Researcher: A phenylalanine at the very end of the chain marks this site on a cadherin domain of human Cadherin-23. The binder is an antibody Fv.

Target: HFFDTYLLISEDTPVGSSVTQLLAQDMDNDPLVFGVSGEEASRFFAVEPDTGVVWLRQPLDRETKSEFTVEFSVSDHQGVITRKVNIQVGDVNDNAPTF

Starting design: VH: EVQLVESGGGLVQPGGSLRLSCAASGFTFSIYWMNWVRQAPGKGLEWVGEIKSKAKGYTTHYAESVKGRFTISRDDSKNSLYLQMNSLKTEDTAVYYCARFLRAGMIELGDKPAKEPWGQGTTVTVSS VL: DIVMTQTPLSLSVTPGQPASISCKSSQSLLSFNGKTGLNWVLQKPGQSPQRLIYEASNRDSGVPDRFSGSGSGTDFTLKISRVEAEDVGVYYCMQSLGLPTFGQGTKLEIK

The two are predicted to dock like this:
């Protein structure tokens, strides 16, 4: 599977940590609603609908599951776009941005 | 169209105070982190500070040269960014820009990233 | 803070000839999620800065294809394949992995 967009997160990431922020800079200046779809994806990741901040809901364990295919979405009153993101579980990285 | 417009610059004596404003339009201001950047006459660009979105508690960070003297704030209901400058020094003389920078690691859902707008700048002169 | 170092600090180029600007960071600009936080910004005389390149190699909308960015890790290059009169100005590299910082700028002039 080739994905245009990847996210690598540490298996040590605490539950409740924000792991990224979704953006939709090409859409109109209407209120935006961000989301995530899929039963498994929704168990592990939550998306704040009015900000696009993504945070972790359950602990990660690389030996149990080392990657996720997560479909994120954003809508305004005119349209909806979605994108599949490959989220990989890895070791701690000191260069990780803080979201 | 995405726009940033700075205002509030002027002449001020050392030790004085000044408040800059930045009006944003054409994008959902409330979800973006915002920055101030300055440029002294004949010099390069210098980052002044940032303010994060509501989701990150409006957290601010400052360049060491202005820490303790400058305060960044925002009003999302007015799509506005502010820079309160206190205890001004002659070395604070510059054109001040507001800017929207995307941090590495943010995920754009659209087909291509939005332009990163800069304002036209507002001039602050600190002199006796 | 991440220190950004540009070379050269000035260039004088005959129209139609190539130009190359180097930018070096004090640490890797590769983020945990695989994106590189390196941008190129142009400030034309009397104008505000404008972004040319994001994520090391992606041209912004409306930027001519004679501009190209390359590099990874700590070493980055901006190339202009054929310099035109409208390309004069000061070019900055800027990192957006951490708290933003800029290189010193490279002034491009026409001979």

Modeller: The structures and binding outcomes here are all computed predictions, with nothing measured. Numbering runs sequentially along each chain. Antibody residues are marked heavy or light, and all others are the target's. Each design is built on, and compared with, the best so far, called the template.

Researcher: What does light Phe32Asn, in CDR-L1, do?

Modeller: The starting design cannot be placed reliably, so the phenylalanine's contacts are unknown. Predicted affinity rises sharply, and this design becomes the template. The asparagine hydrogen-bonds to the backbone of Leu8 through both its backbone and its side chain, and rests against Leu8, Ala96 and Pro97. A small amide probably suits this strand's exposed polar groups better than a ring.

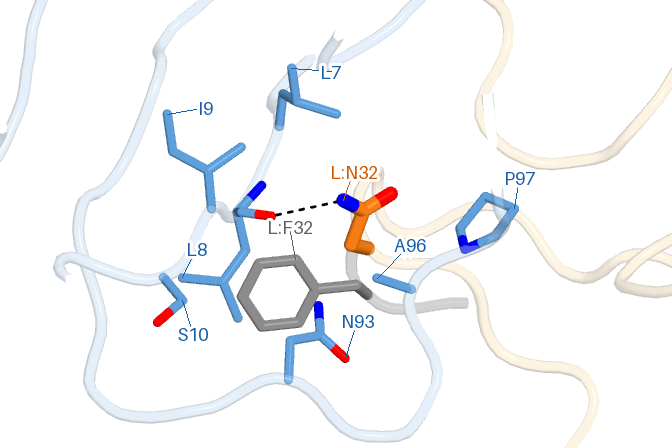
Light Phe32Asn near Leu8, Ala96 and Pro97, with the old side chain gray, the new one orange and target residues blue. Each close-up shows one of several predicted models, with close polar atoms joined by dashes; the description keeps to bonds found in a majority of the models.

Researcher: And light Leu97Phe, in CDR-L3?

Modeller: The leucine only grazes Pro97. Predicted binding is about the same, so the template stays. The ring lies against Asn95 and Pro97, and CDR-L1 picks up contacts with both, without evident benefit.

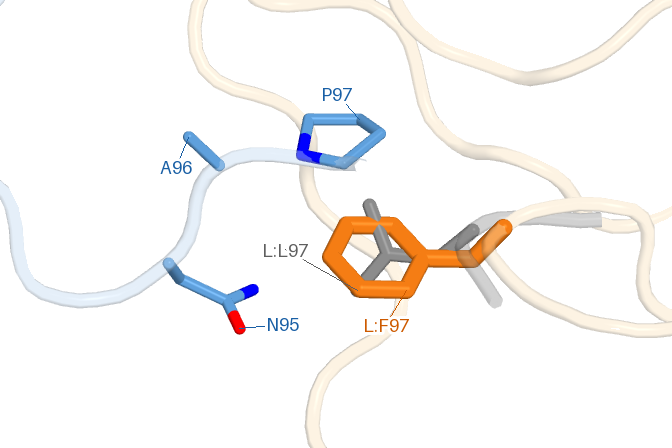
Light Leu97Phe beside Asn95, Ala96 and Pro97.

Researcher: How does heavy Gly105Phe, in CDR-H3, fare?

Modeller: The glycine's backbone hydrogen-bonds to Thr20. The substitution is predicted to impair binding severely and is dropped. That bond survives and the ring reaches Pro97 and Phe99, but the pose shifts. Heavy Met106 leaves Phe99, and heavy Glu108 loses Ala24 and its bond to the Gln25 backbone. The added bulk seems to fit only by displacing its neighbours.

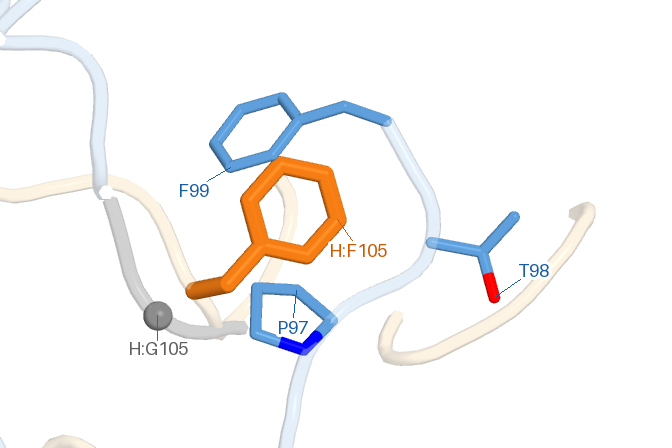
Heavy Gly105Phe with Pro97, Thr98 and Phe99.

Researcher: What about heavy Leu109Trp with heavy Ala114Met, in the same loop?

Modeller: The leucine nestles among Leu22, Phe34, Phe72, Ser73 and Val74 and pairs backbones with Leu23, while the alanine hardly reaches Gln25. The modelled interface deteriorates greatly, and neither is kept. The tryptophan trades Phe34 for Arg83, the methionine meets Gln25, and heavy Glu108 loses its hold on Ala24 and the Gln25 backbone. The indole may be too large for this hydrophobic patch, though the methionine could share the blame.

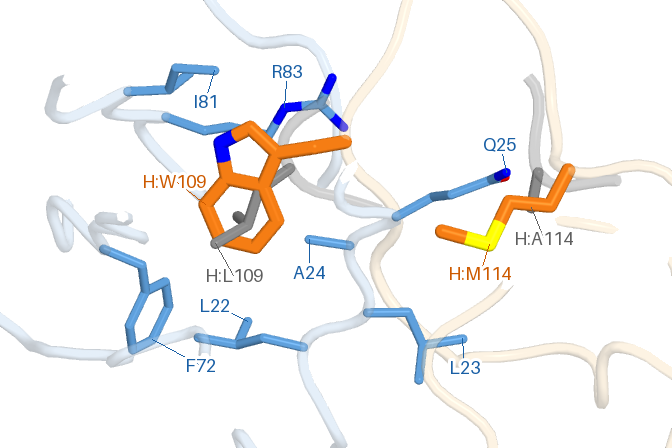
Heavy Leu109Trp and heavy Ala114Met among Leu22, Gln25, Phe72 and Arg83.

Researcher: What comes of heavy Ser53Val, in CDR-H2?

Modeller: The serine makes only glancing contact with Gln21. Valine is predicted to improve binding greatly and enters the template. It sits against Thr51, while heavy Trp33 gains a hydrogen bond to Gln21, heavy Ala55 meets Glu48 and heavy Lys56 meets Ser18. A branched, nonpolar side chain plausibly suits the threonine's methyl group and helps seat the surrounding loops.

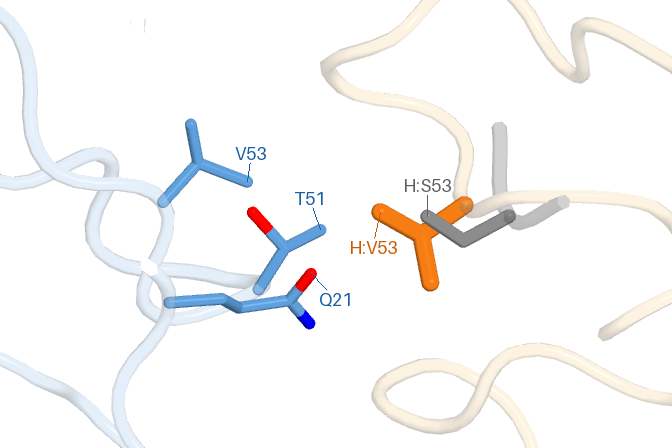
Heavy Ser53Val near Gln21, Thr51 and Val53.

Researcher: And heavy Tyr32Phe, in CDR-H1?

Modeller: The tyrosine leans on Leu23 and Gln25. Predicted affinity holds roughly steady, and the tyrosine stays. Phenylalanine keeps both contacts, suggesting that the hydroxyl matters little, although heavy Ile31 loses Thr51 and heavy Asp111 loses its backbone bond to Asp26.

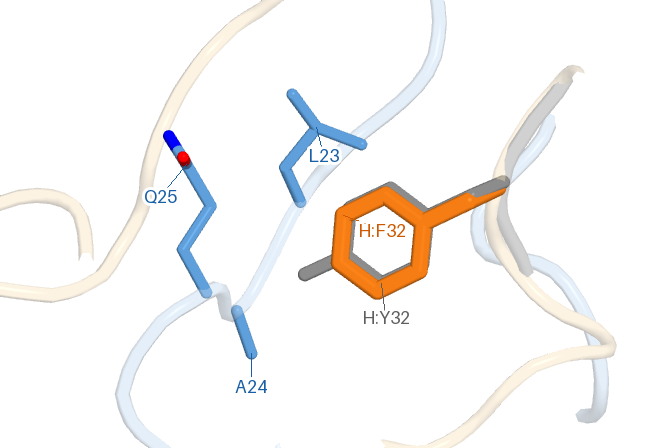
Heavy Tyr32Phe beside Leu23, Ala24 and Gln25.

Researcher: What happens with heavy Ile107Arg, in CDR-H3?

Modeller: The isoleucine tucks against Leu7, Leu22 and Val85, and its backbone pairs with those of Gln21 and Leu23. Predicted affinity falls steeply, so the template is retained. This design has no dependable pose from which to read contacts. The likely difficulty is placing a long, charged side chain among hydrophobic ones.

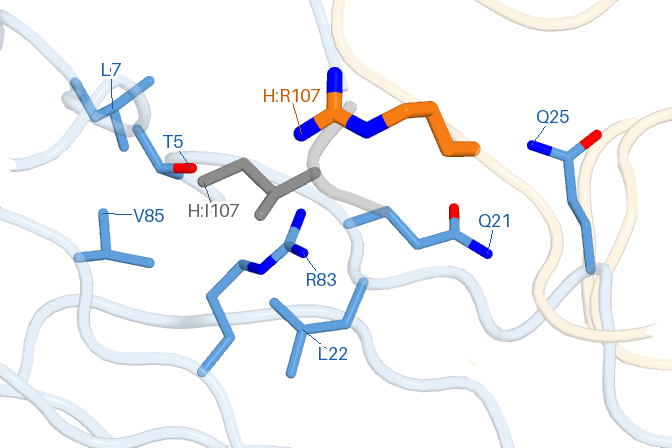
Heavy Ile107Arg laid onto the template's pose, with Leu7, Leu22 and Val85.

Researcher: How about heavy Ser30Arg in CDR-H1 with heavy Leu102Ile in CDR-H3?

Modeller: The serine just brushes Thr51, and the leucine contacts Leu23 and Gln25. The pair is computed to be about neutral and is not carried forward. The arginine forms a salt bridge with Asp30 and hydrogen-bonds to the backbones of Leu32 and Asp50, while the isoleucine keeps the leucine's partners. The cost of desolvating and ordering an arginine may cancel what those bonds offer.

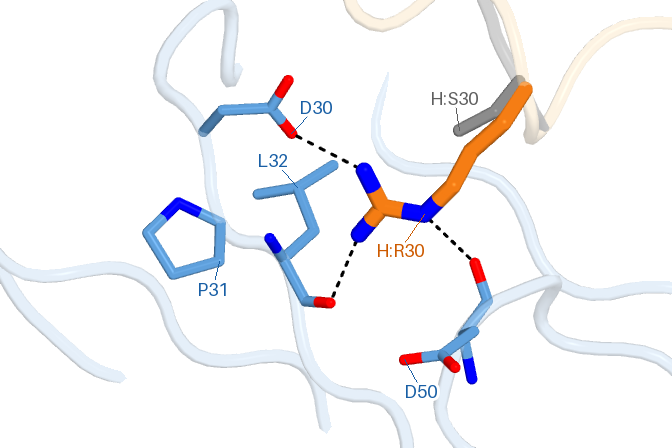
Heavy Ser30Arg with Asp30, Leu32 and Asp50.

Researcher: What does light Leu97Tyr do?

Modeller: In this template the leucine skims Asn95 and Pro97. No real change in binding is predicted, and leucine remains. The tyrosine hydrogen-bonds to the Asn95 backbone and lies against Pro97. As with phenylalanine here, closer contact brings no advantage, perhaps because the position is peripheral.

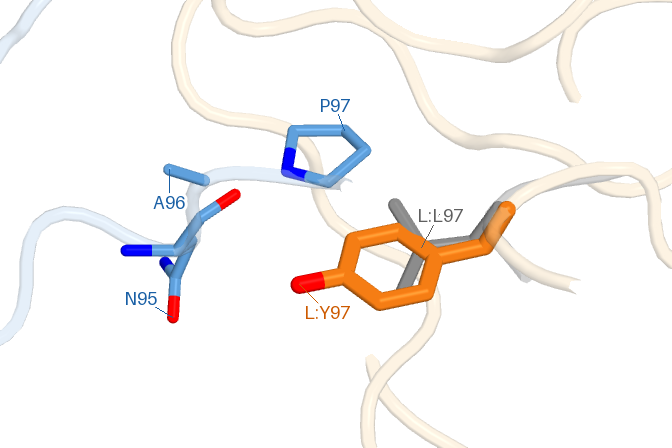
Light Leu97Tyr beside Asn95, Ala96 and Pro97.

Researcher: And heavy Lys56Leu, in CDR-H2, with heavy Leu102Ile?

Modeller: The lysine touches Ser18, Val53 and Phe99, hydrogen-bonding to Ser18 and the Phe99 backbone. Heavy Leu102 rests on Leu23 and Gln25. Together the substitutions are expected to help, and both join the template. Heavy Leu56 gives up the polar bonds but keeps Val53 and Phe99, and heavy Ile102 retains Leu23 and Gln25. Heavy Lys52 now bonds to the Thr98 backbone, heavy Arg103 meets Pro97 and heavy Pro113 meets Gln25. Leucine may suit the nonpolar Val53 and Phe99 better than lysine does, but neither substitution appears alone, so the credit belongs to the pair.

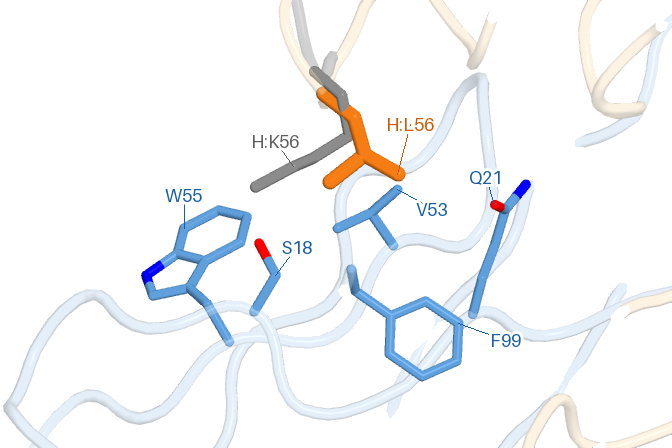
Heavy Lys56Leu near Ser18, Val53 and Phe99.

Researcher: How does heavy Trp33Arg, in CDR-H1, compare?

Modeller: The tryptophan hydrogen-bonds to Gln21 and presses against Phe99. The substitution is computed to be unfavorable and is set aside. Arginine scarcely reaches either partner, and heavy Lys52 loses its bond to Thr98. The indole apparently offers a hydrogen-bond donor and a broad, rigid face in an arrangement that flexible arginine cannot copy.

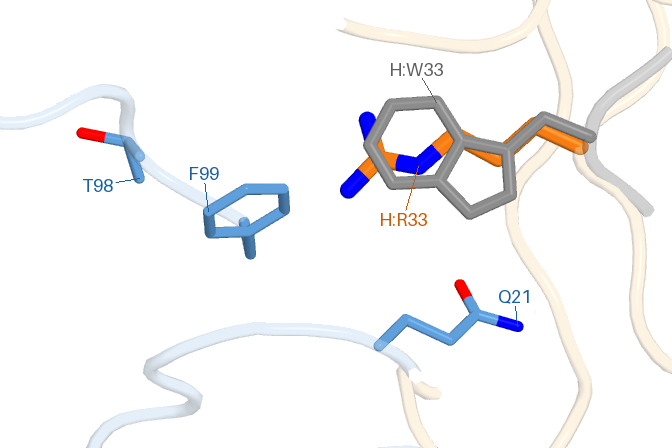
Heavy Trp33Arg with Gln21, Thr98 and Phe99.

Researcher: What about heavy Gly105Tyr with light Ser31Thr, in CDR-L1?

Modeller: The glycine has its backbone bond to Thr20, and the serine lightly touches Asn95 and Pro97. This design is expected to hurt binding, so the template stands. The tyrosine keeps that bond, contacts Pro97 and Phe99, and bonds to the Thr98 backbone, which heavy Lys52 releases. The threonine has no consistent partner. Crowding at heavy position 105 would agree with the phenylalanine result, but the two substitutions cannot be separated here.

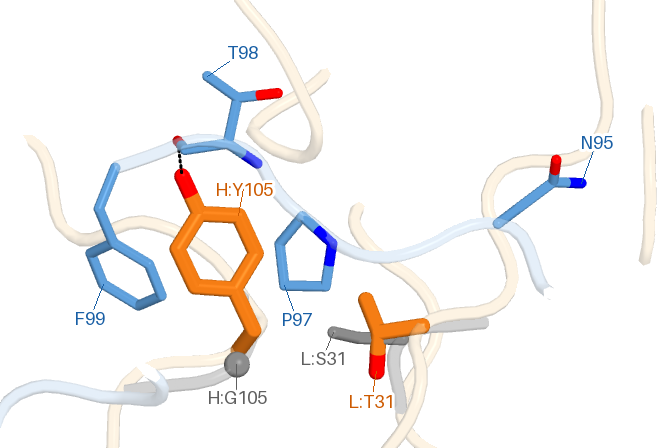
Heavy Gly105Tyr and light Ser31Thr near Asn95, Pro97, Thr98 and Phe99.

Researcher: And light Gly34Ile, also in CDR-L1?

Modeller: The glycine's backbone hydrogen-bonds to Tyr6. The modelled interface fares about equally well, and the glycine is kept. Isoleucine replaces that bond with packing against Tyr6. Elsewhere, heavy Asp111 gains a salt bridge with Arg83 and contacts around Gln25 rearrange, so gains and losses may balance.

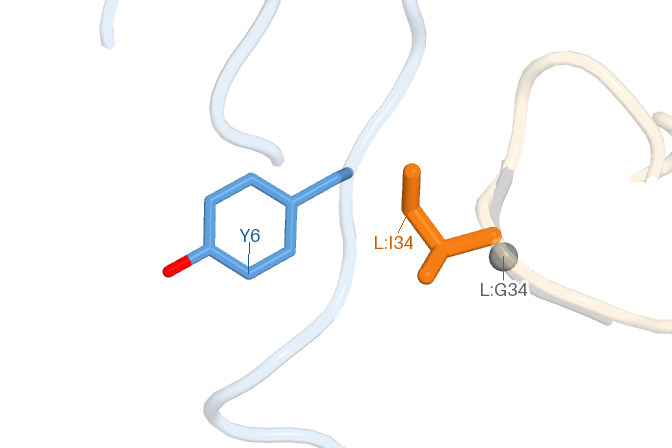
Light Gly34Ile beside Tyr6.

Researcher: What follows from heavy Phe27Ser, in CDR-H1?

Modeller: The phenylalanine is only just in reach of Asp28. Predicted affinity hardly moves, leaving the template as it is. The serine has faint contacts along the loop from Asp26 to Asn29, so neither side chain appears to carry much of the interface.

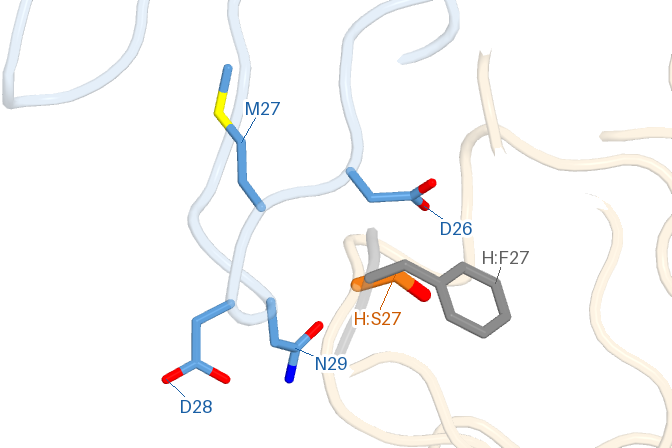
Heavy Phe27Ser with Asp26, Met27, Asp28 and Asn29.

Researcher: How do light Leu30Thr and light Asn33Leu, both in CDR-L1, fare together?

Modeller: Light Leu30 bonds through its backbone to Asn95, and light Asn33 grazes Tyr6 and Leu7. The pair is expected to make little difference and is not adopted. The threonine preserves the backbone bond. The new leucine settles on Leu7, but heavy Ile107 loses that residue and light Gly34 loses its bond to Tyr6, which looks like an even exchange.

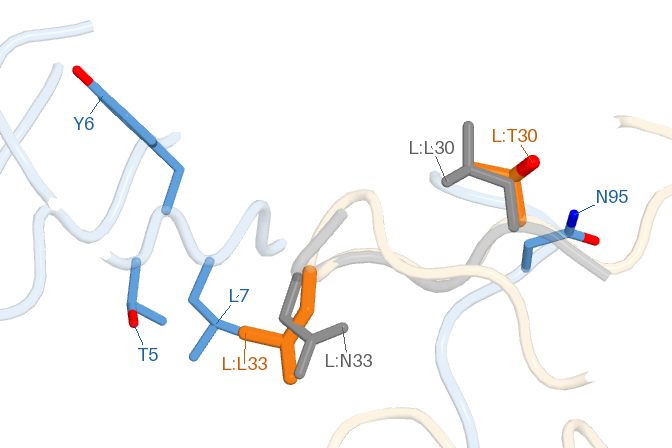
Light Asn33Leu and light Leu30Thr near Tyr6, Leu7 and Asn95.

Researcher: What about heavy Glu108Gln, in CDR-H3?

Modeller: The glutamate runs along Leu23, Ala24 and Gln25, hydrogen-bonds to Gln25 and, through its own backbone, to Arg83. It also sits near the like-charged Asp26. Predicted binding stays level, and the template is unchanged. Glutamine keeps only Leu23 and the Arg83 bond, while Asp26 gains a salt bridge with heavy Arg100 and a hydrogen bond with heavy Tyr32. Relief of repulsion may offset the lost Gln25 contacts.

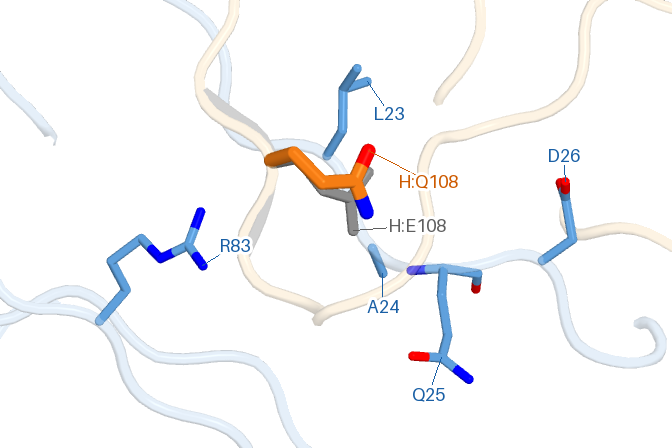
Heavy Glu108Gln with Leu23, Gln25, Asp26 and Arg83.

Researcher: And heavy Lys112Glu, in the same loop?

Modeller: The lysine has marginal contact with Gln25. The charge reversal is computed to be roughly neutral and is not taken up. The glutamate lies against Asp26 and hydrogen-bonds to it through its own backbone, while Gln25 swaps partners. A backbone bond needs no particular charge, which may explain the tolerance.

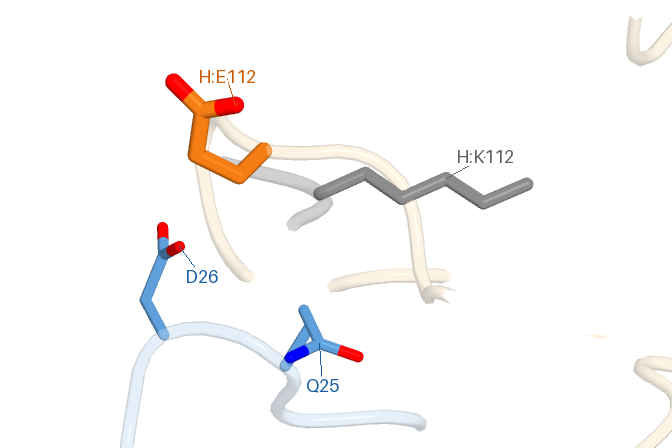
Heavy Lys112Glu beside Gln25 and Asp26.

Researcher: Which design ranks best overall?

Modeller: The one carrying light Phe32Asn, heavy Ser53Val, heavy Lys56Leu and heavy Leu102Ile. Its predicted binding is far better than the starting design's, and its interface is modelled with confidence.

Best design: VH: EVQLVESGGGLVQPGGSLRLSCAASGFTFSIYWMNWVRQAPGKGLEWVGEIKVKALGYTTHYAESVKGRFTISRDDSKNSLYLQMNSLKTEDTAVYYCARFIRAGMIELGDKPAKEPWGQGTTVTVSS VL: DIVMTQTPLSLSVTPGQPASISCKSSQSLLSNNGKTGLNWVLQKPGQSPQRLIYEASNRDSGVPDRFSGSGSGTDFTLKISRVEAEDVGVYYCMQSLGLPTFGQGTKLEIK

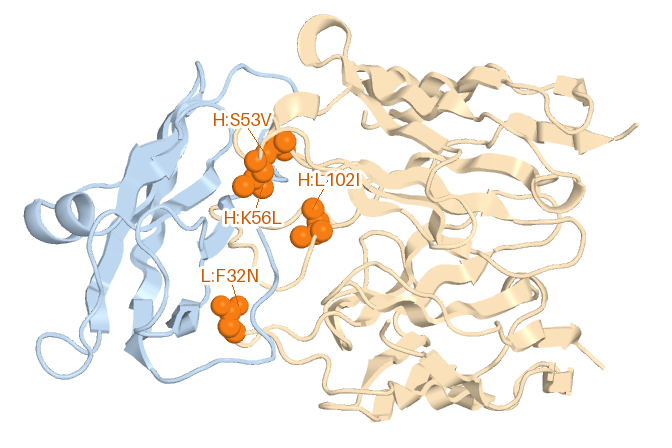
The whole final complex, with the target pale blue, the binder pale orange and side chains that differ from the start as orange spheres.

Researcher: So what does this target want from a binder?

Modeller: The predictions favor a CDR-H3 that pairs its backbone with Gln21 and Leu23 and sets aliphatic side chains, heavy Ile107 and heavy Leu109, on the hydrophobic surface around Leu22. They favor a small amide at light 32 for the Leu8 backbone, a compact nonpolar residue at heavy 53 against Thr51, and tryptophan at heavy 33 spanning Gln21 and Phe99. Leucine at heavy 56 and isoleucine at heavy 102 are favored as a pair.

They disfavor arginine at heavy 107 or heavy 33, an aromatic ring in place of heavy Gly105, and enlarging heavy 109 and heavy 114 together. Extra contacts at light 97 or heavy 112 bring no predicted gain, so the priority is to preserve the backbone pairing and the close hydrophobic fit around it.